Q: A tryptophan stands out in the binding site of this target, a GIY-YIG domain-containing protein. The target sequence is: MNWLVYLIRCSDGTLYTGITTDIERRLREHATGKGAKYFRGRQPVELLYLEEGHDRSSASKREIAIKRLRRTEKDLLPASTSNSLSRPDFALSWSPLLREVAVRQDPAATAP

The starting nanobody is: EVQLVESGGGLVQAGGSLRLSCVASGIPANLFPRAWYRQPPGNERDWVATILGRNTNYADSVKGRFTVSRDNAKNTLYLQMNSLEPEDTATYYCWDGYYEIWGQGTLVTVSS

In silico complex, binder last:
């Protein structure tokens, strides 16, 4: 339920598609050489696309579908309505102060 | 060398404008969120605006008056502040999501 499908532009201009449960952690892994082999000799440069609302199975199927797209079709994904990066509340989840405020205002979100 | 350096603060009359800059060194330009926060005198640090890729988000108190933008070639984050009010008086901080670090801040004083 918390699987994400993502698209990254790399330092050589190529596009990398992946899935994860934690985009922040996975981006750090790719950037520090602890992620996919694809990033041995390439750096991740830009997060272009993020798609929420998946379980592992649907994320895997979507990943395969995106990898099969032509480059011109992949280039349209950042502007699509499926891109969670366009949602106003998405980037707030990475803000340390807003994460703390959101947790205090929704006590049910802090379940053990 | 990894750092964030803010500039552009100063004294301004209510209704005036300022543009703040934050130059980042040794940090990926467009992979993780960047943000502006502010700390009014005697108060806690509050979120102001966040940018990730092309997506921007603003605190309600600044919407329509402040604009965050970025120059990726210079690795520089900007905050354009218009229609300034005395309540905007604060030290403004740049924050980076890759290293989770803060700049040293730049003081904005808005006089009536």
């Amino acid at each position: 339920m918390n699987w994400l499908v993502y698209l990254i532009r790399c330092s050589d201009g190529t596009l990398y598609t992946g899935i994860t449960t934690d985009i922040e952690r996975r981006l750090r892994e790719h950037a520090t050489g602890k992620g996919a082999k694809y990033f041995r000799g390439r750096q991740p440069v830009e997060l272009l696309y993020l798609e929420e609302g998946h379980d592992r199975s649907s994320a895997s199927k979507r990943e395969i579908a995106i990898k099969r797209l032509r480059r011109t079709e992949k280039d349209l994904l950042p502007a699509s309505t499926s891109n969670s990066l366009s949602r106003p509340d998405f980037a707030l989840s990475w803000s340390p102060l807003l994460r703390e405020v959101a947790v205090r205002q929704d006590p049910a979100a802090t379940a053990p | 060398e990894v750092q964030l350096v803010e500039s552009g603060g100063g004294l301004v009359q209510a209704g005036g404008s300022l543009r703040l800059s934050c130059v980042a060194s040794g940090i990926p330009a467009n992979l993780f969120p960047r943000a502006w926060y502010r700390q009014p005198p005697g108060n806690e640090r509050d979120w102001v605006a966040t940018i990730l890729g092309r997506n921007t988000n603003y605190a309600d108190s600044v919407k329509g008056r402040f604009t965050v933008s970025r120059d990726n070639a210079k690795n520089t984050l900007y905050l354009q502040m218009n229609s300034l009010e005395p309540e905007d008086t604060a030290t403004y901080y740049c924050w980076d999501g890759y290293y989770e670090i803060w700049g040293q801040g730049t003081l904005v004083t808005v006089s009536s």

How do they meet?

A: Every structure and outcome here is a computed prediction, not a laboratory measurement. Numbering runs sequentially along each chain, without an antibody scheme.

That tryptophan, target Trp94, lies against the binder's CDR1 residues Phe32 and Pro33. Beside them, binder Leu31 rests on target Leu27, Pro44, Val45 and Glu46. CDR2 covers target Leu85, Pro88, Phe90 and Ala91, while CDR3 meets target Arg28 through backbone hydrogen bonds and a salt bridge.

Q: The first step is N55I, in CDR2. What happens?

A: It is predicted to bind better and becomes the incumbent. Binder Asn55 lies against target Leu85, and isoleucine keeps that contact while reaching target Ser86. A branched hydrocarbon plausibly suits the leucine in this setting.

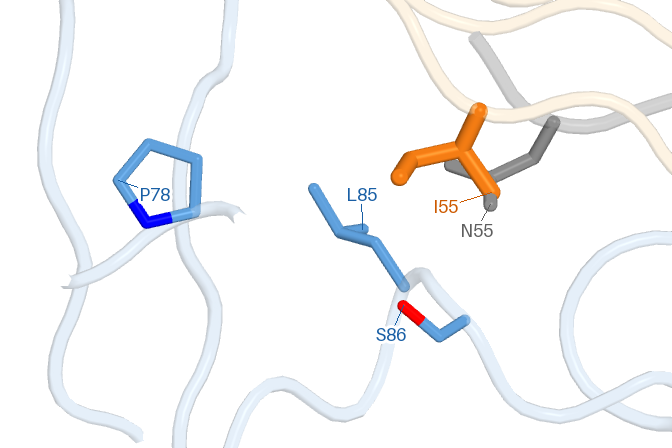
N55I is shown with target Pro78, Leu85 and Ser86, with the old side chain gray, the new one orange and target residues blue. Here and below, any dashes link polar atoms that lie close in one sampled model; some don't hold up in repeat predictions, and the text doesn't count them.

Q: What about N30D+L31F+G97Y, across CDR1 and CDR3?

A: Predicted affinity falls sharply. In the incumbent, binder Asn30 touches target Glu46, binder Leu31 sits among target Leu27 and Pro44 through Glu46, and binder Gly97 hydrogen-bonds through its backbone to target Arg28. The variant has no reliable placement. Crowding by the rings or repulsion between acids could be responsible.

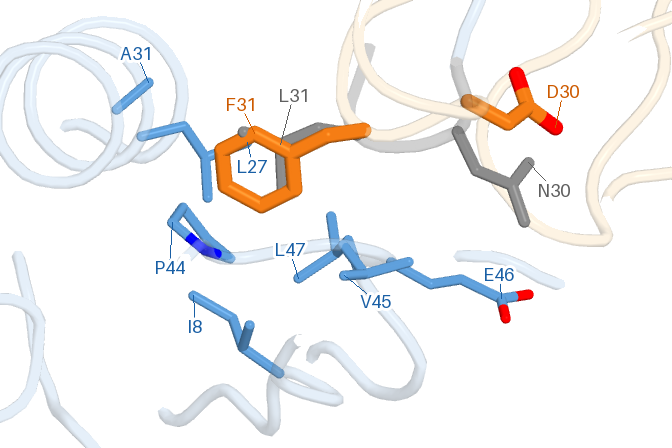
L31F and N30D appear with target Leu27, Pro44, Val45 and Glu46.

Q: And G53N, in CDR2?

A: It is predicted to be harmless but no help, so glycine stays. Binder Gly53 grazes target Glu46, and asparagine also brushes target Leu47, Leu48 and Leu85. The binder shifts: among other exchanges, its Pro33 gains target Ala91 while its Tyr37 loses a hydrogen bond to target Ser95. The gains and losses may cancel.

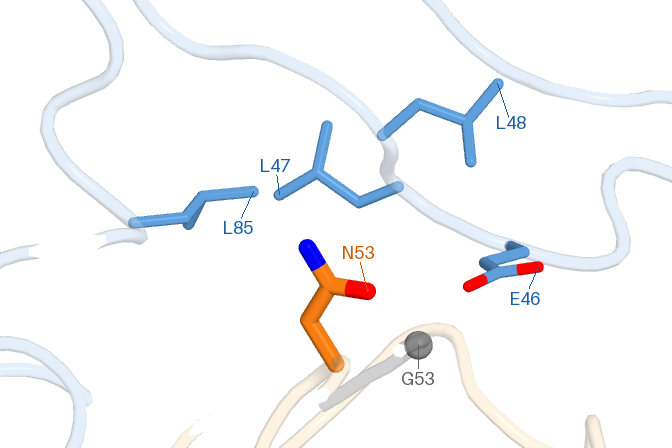
G53N is drawn with target Glu46, Leu47, Leu48 and Leu85.

Q: How does F32Y fare in CDR1?

A: It scores far below the incumbent. Binder Phe32 nestles against target Leu27, Arg28 and Trp94, whereas the tyrosine variant cannot be placed with confidence. Only a hydroxyl is added, which suggests a snug site with no room or partner for that polar group.

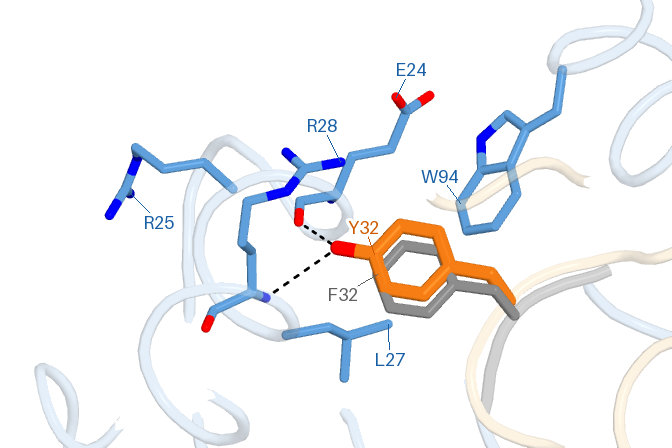
F32Y appears among target Glu24, Arg25, Leu27, Arg28 and Trp94.

Q: What does N57Y do in CDR2?

A: Predicted affinity rises, and the change joins N55I in the incumbent. Binder Asn57 rests only on target Pro88. Tyrosine extends that contact to target Leu85, Phe90 and Ala91 and hydrogen-bonds to the Leu85 backbone. Its ring seems to cover the nonpolar patch while its hydroxyl anchors it.

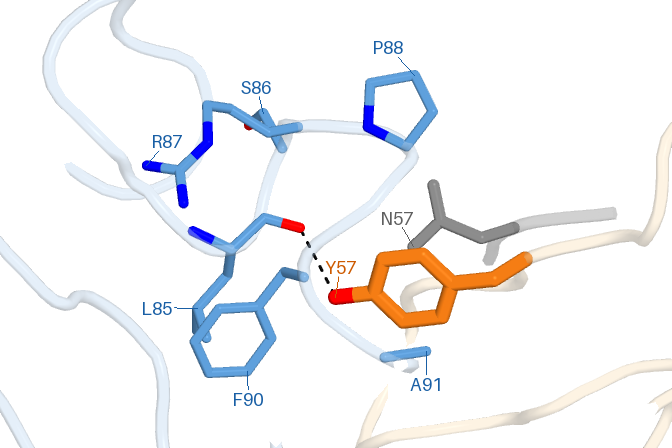
N57Y is shown with target Leu85, Pro88, Phe90 and Ala91.

Q: What comes of N30G+I55N+Y99E, one change in each CDR?

A: It scores about level with the incumbent and is not kept. Binder position 30 only skims the target as either asparagine or glycine, position 55 touches target Leu85 either way, and position 99 has no lasting contact before or after. Binder Leu52 gains target Trp94, but little else differs.

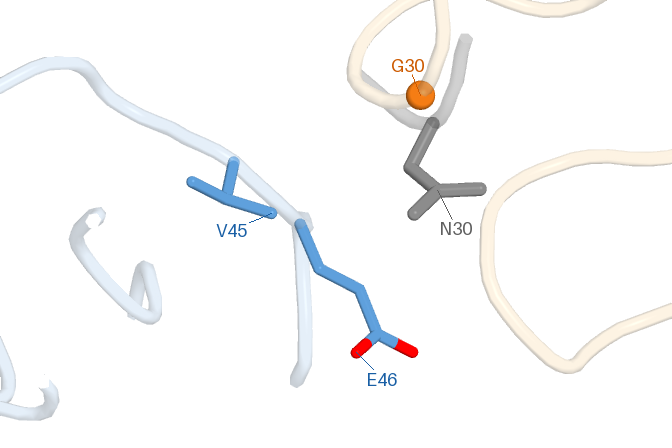
N30G is drawn beside target Val45 and Glu46.

Q: And N30Y+G53Y+W95N, also spanning the three loops?

A: It underperforms badly in silico. Binder Asn30 and Gly53 lie at the edge of target Glu46, and binder Trp95 leans on target Pro96. No dependable complex emerges after the changes. The tyrosines may crowd that edge, or losing the ring against proline may be costly, but this step cannot separate them.

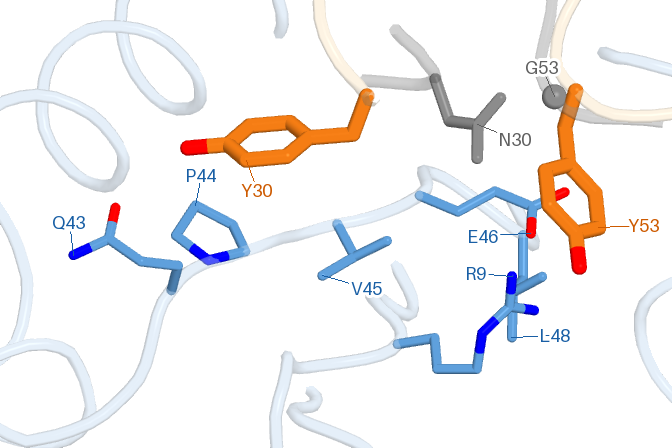
N30Y and G53Y are laid onto the earlier pose, near target Arg9, Val45, Glu46 and Leu48.

Q: How about R54F+I55H+Y57R, all within CDR2?

A: It is predicted to bind far worse. Binder Arg54, though near the like charge of target Arg9, makes a salt bridge and a backbone hydrogen bond with target Glu46, whereas phenylalanine finds no stable partner. Binder His55 keeps target Leu85 and adds packing and a hydrogen bond at target Phe90. Binder Arg57 trades all the tyrosine's contacts for target Leu92.

The binder also shifts, and its Trp47 and Thr50 lose their packing. Together these losses probably outweigh the gains.

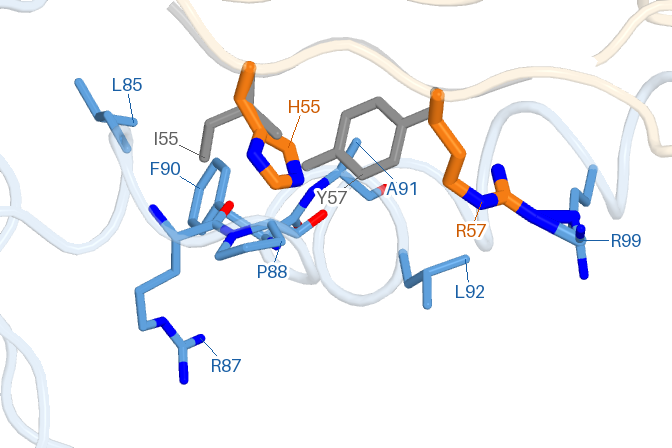
Y57R and I55H appear with target Leu85, Pro88, Phe90 and Leu92, with the old binder laid onto the new pose.

Q: What follows from L31K+G53K+G97M?

A: The set is predicted to be very harmful. The incumbent uses its Leu31 against target Leu27, Pro44 and Val45, its Gly53 near target Glu46, and its Gly97 backbone at target Arg28. The variant has no trustworthy arrangement. Burying a charge in the leucine's place is one possible cause, as is enlarging either glycine.

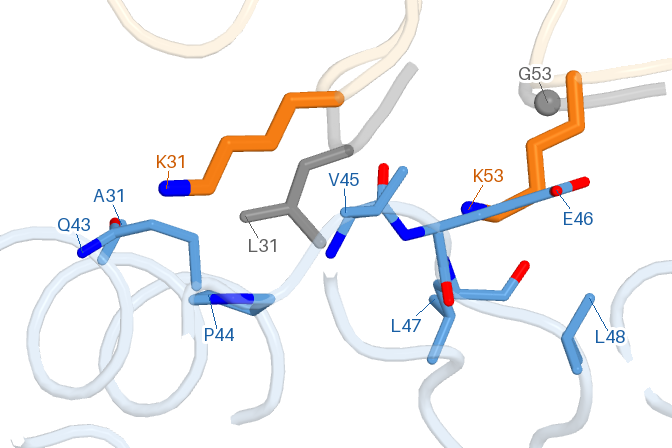
L31K and G53K are laid onto the earlier pose, beside target Pro44 through Leu48.

Q: And G53D+Y98L+E100D, in CDR2 and CDR3?

A: Predicted affinity drops steeply. Beforehand, binder Tyr98 bonds through its backbone to target Arg28, and binder Glu100 forms salt bridges with target Arg28 and Arg99. The new contacts are too uncertain to read. A shorter acid might miss those arginines, and binder Asp53 might repel target Glu46.

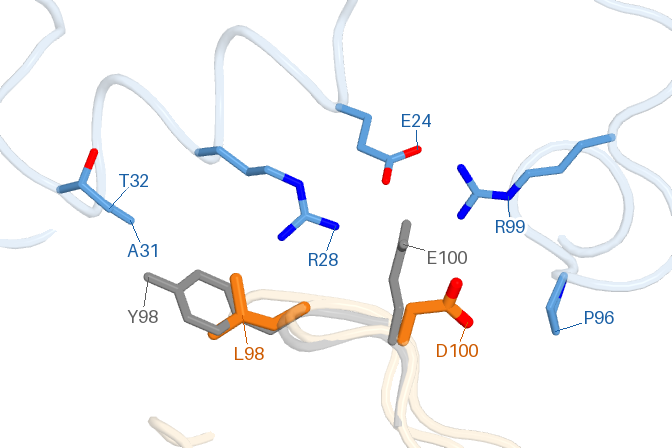
Y98L and E100D are laid onto the earlier pose, with target Glu24, Arg28, Ala31 and Arg99.

Q: What does G53K do alone?

A: It scores far below the incumbent. Glycine's light touch on target Glu46 gives way to no credible pose, despite the opposite charges. Since asparagine is tolerated here, lysine's length or charge is the likelier problem. This change could by itself account for the earlier result with L31K+G53K+G97M.

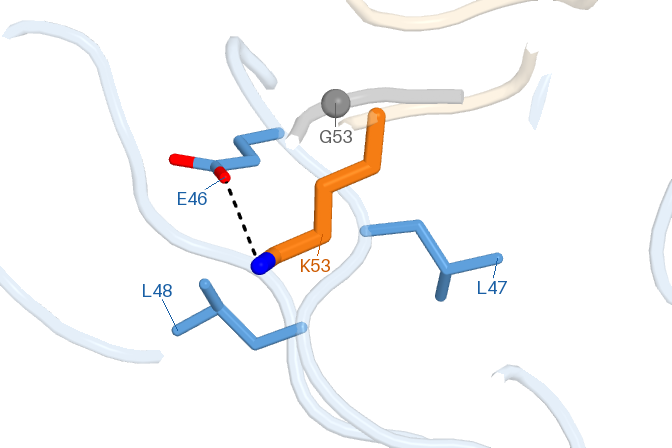
G53K is shown with target Glu46, Leu47 and Leu48.

Q: What about Y99L, in CDR3?

A: Predicted affinity is essentially unchanged, and the incumbent stands. Neither tyrosine nor leucine holds a contact with the target, which probably explains the indifference.

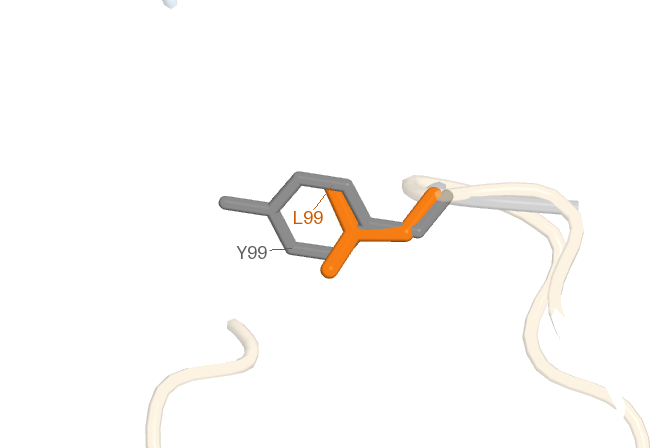
Y99L is shown with no target residue close enough to draw.

Q: And its neighbour, Y98W?

A: It performs about the same in silico and is not adopted. Tryptophan keeps the backbone hydrogen bond to target Arg28 and adds packing against target Arg28, Ala31 and Thr32. The contacts do not explain why this brings no gain.

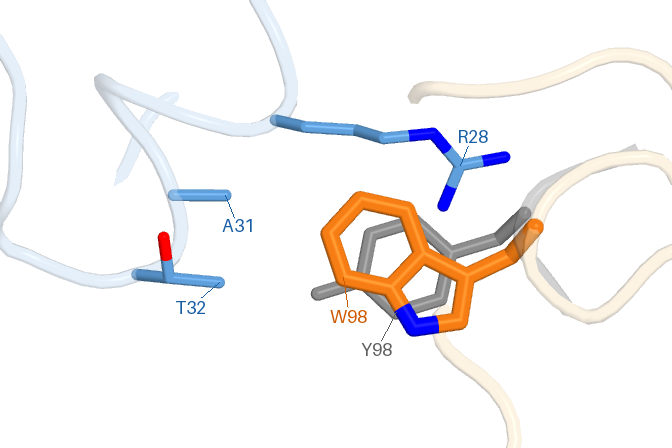
Y98W appears with target Arg28, Ala31 and Thr32.

Q: How does I55N+Y98F+Y99E fare?

A: It outperforms the incumbent in silico, and all three changes carry forward, undoing N55I. Binder Asn55 touches target Leu85, by now the isoleucine's only partner, and binder position 99 stays clear of the target. Binder Phe98 retains the backbone bond to target Arg28 and gains target Ala31.

The other two changes also occur in the neutral step with N30G, which hints that the less polar ring helps, but no variant isolates Y98F.

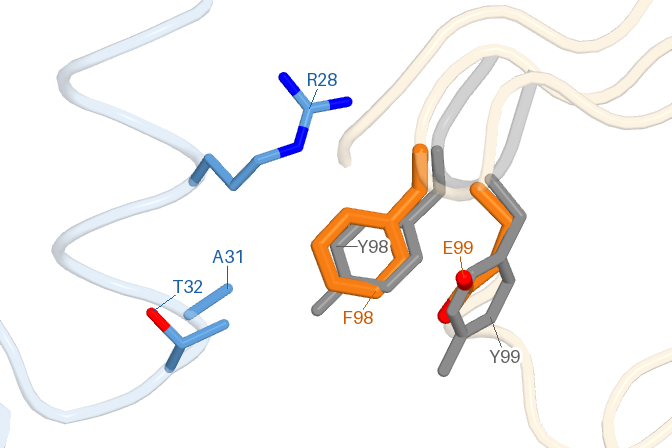
Y98F and Y99E are drawn with target Arg28, Ala31 and Thr32.

Q: What happens with N30F, in CDR1?

A: It is predicted to bind worse and is dropped. Binder Asn30 now rests on target Glu46, and phenylalanine adds target Val45, with further contacts appearing in CDR3. These gains do not explain the decline, though a nonpolar ring may be a poor neighbour for the acid.

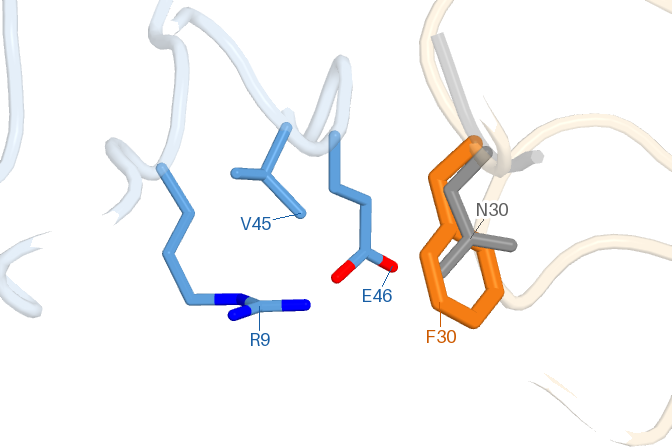
N30F is shown beside target Arg9, Val45 and Glu46.

Q: And Y57F, in CDR2?

A: Predicted affinity falls, so tyrosine stays. Phenylalanine keeps target Pro88 and Ala91 and picks up target Ser86 and Arg87, but loses target Phe90 and the hydrogen bond to the target's Leu85 backbone. Binder Leu31 also lets go of target Val45. This supports the idea that the hydroxyl positions the ring.

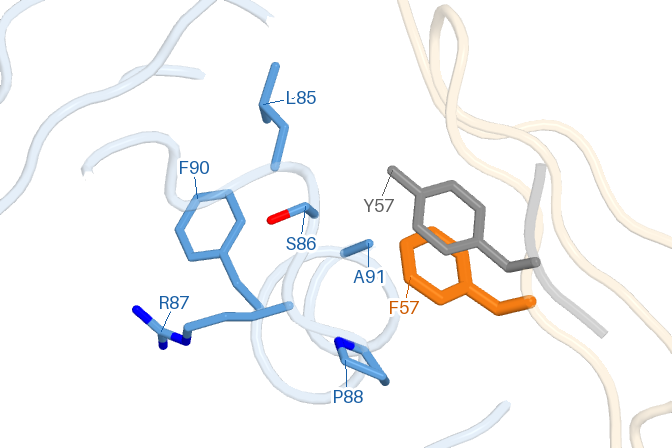
Y57F appears with target Leu85 through Pro88, Phe90 and Ala91.

Q: What about Y57I?

A: It scores below the incumbent. Isoleucine touches target Pro88 and Leu92, giving up the tyrosine's hydrogen bond and its hold on target Phe90 and Ala91. The binder shifts, gaining hydrogen bonds at its Asn30 but losing contacts at its Thr50, Arg54 and Asn55. Hydrophobicity alone appears insufficient here.

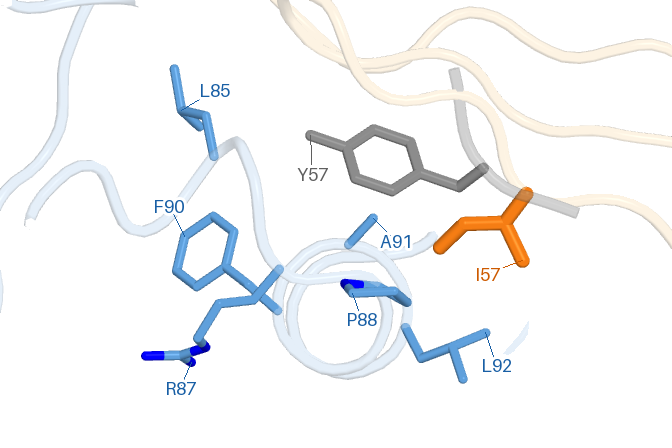
Y57I is drawn with target Leu85, Pro88, Phe90, Ala91 and Leu92.

Q: Which design comes out best overall?

A: The one carrying N57Y+Y98F+Y99E, which is predicted to bind far better than the start. Its sequence is: EVQLVESGGGLVQAGGSLRLSCVASGIPANLFPRAWYRQPPGNERDWVATILGRNTYYADSVKGRFTVSRDNAKNTLYLQMNSLEPEDTATYYCWDGFEEIWGQGTLVTVSS

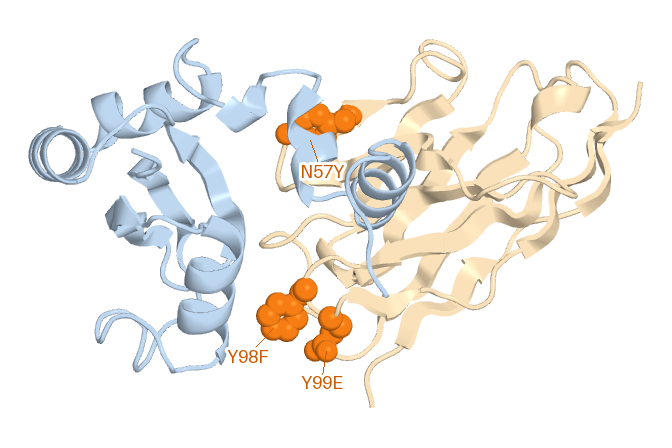
The whole final complex is shown with the target pale blue, the binder pale orange and the side chains that differ from the start as orange spheres.

Q: What does this target want from a binder?

A: The predictions favor closely matched aromatic rings. Binder position 57 prefers tyrosine, which covers target Pro88, Phe90 and Ala91 and bonds to the target's Leu85 backbone. Binder position 32 prefers phenylalanine, with no hydroxyl, against target Leu27, Arg28 and Trp94.

With less certainty, because the evidence comes from combined changes, they favor binder Leu31 on the patch around target Val45, binder Arg54 paired with target Glu46, and binder Trp95 on target Pro96. The same holds for binder Gly97 and Phe98, whose backbones engage target Arg28. Binder position 55 accepts isoleucine or asparagine, and position 99 is permissive.

On the binder, the predictions argue against tyrosine at 32, lysine at 53, phenylalanine at 30 and a purely nonpolar side chain at 57. Extra contact alone does not reliably raise predicted affinity.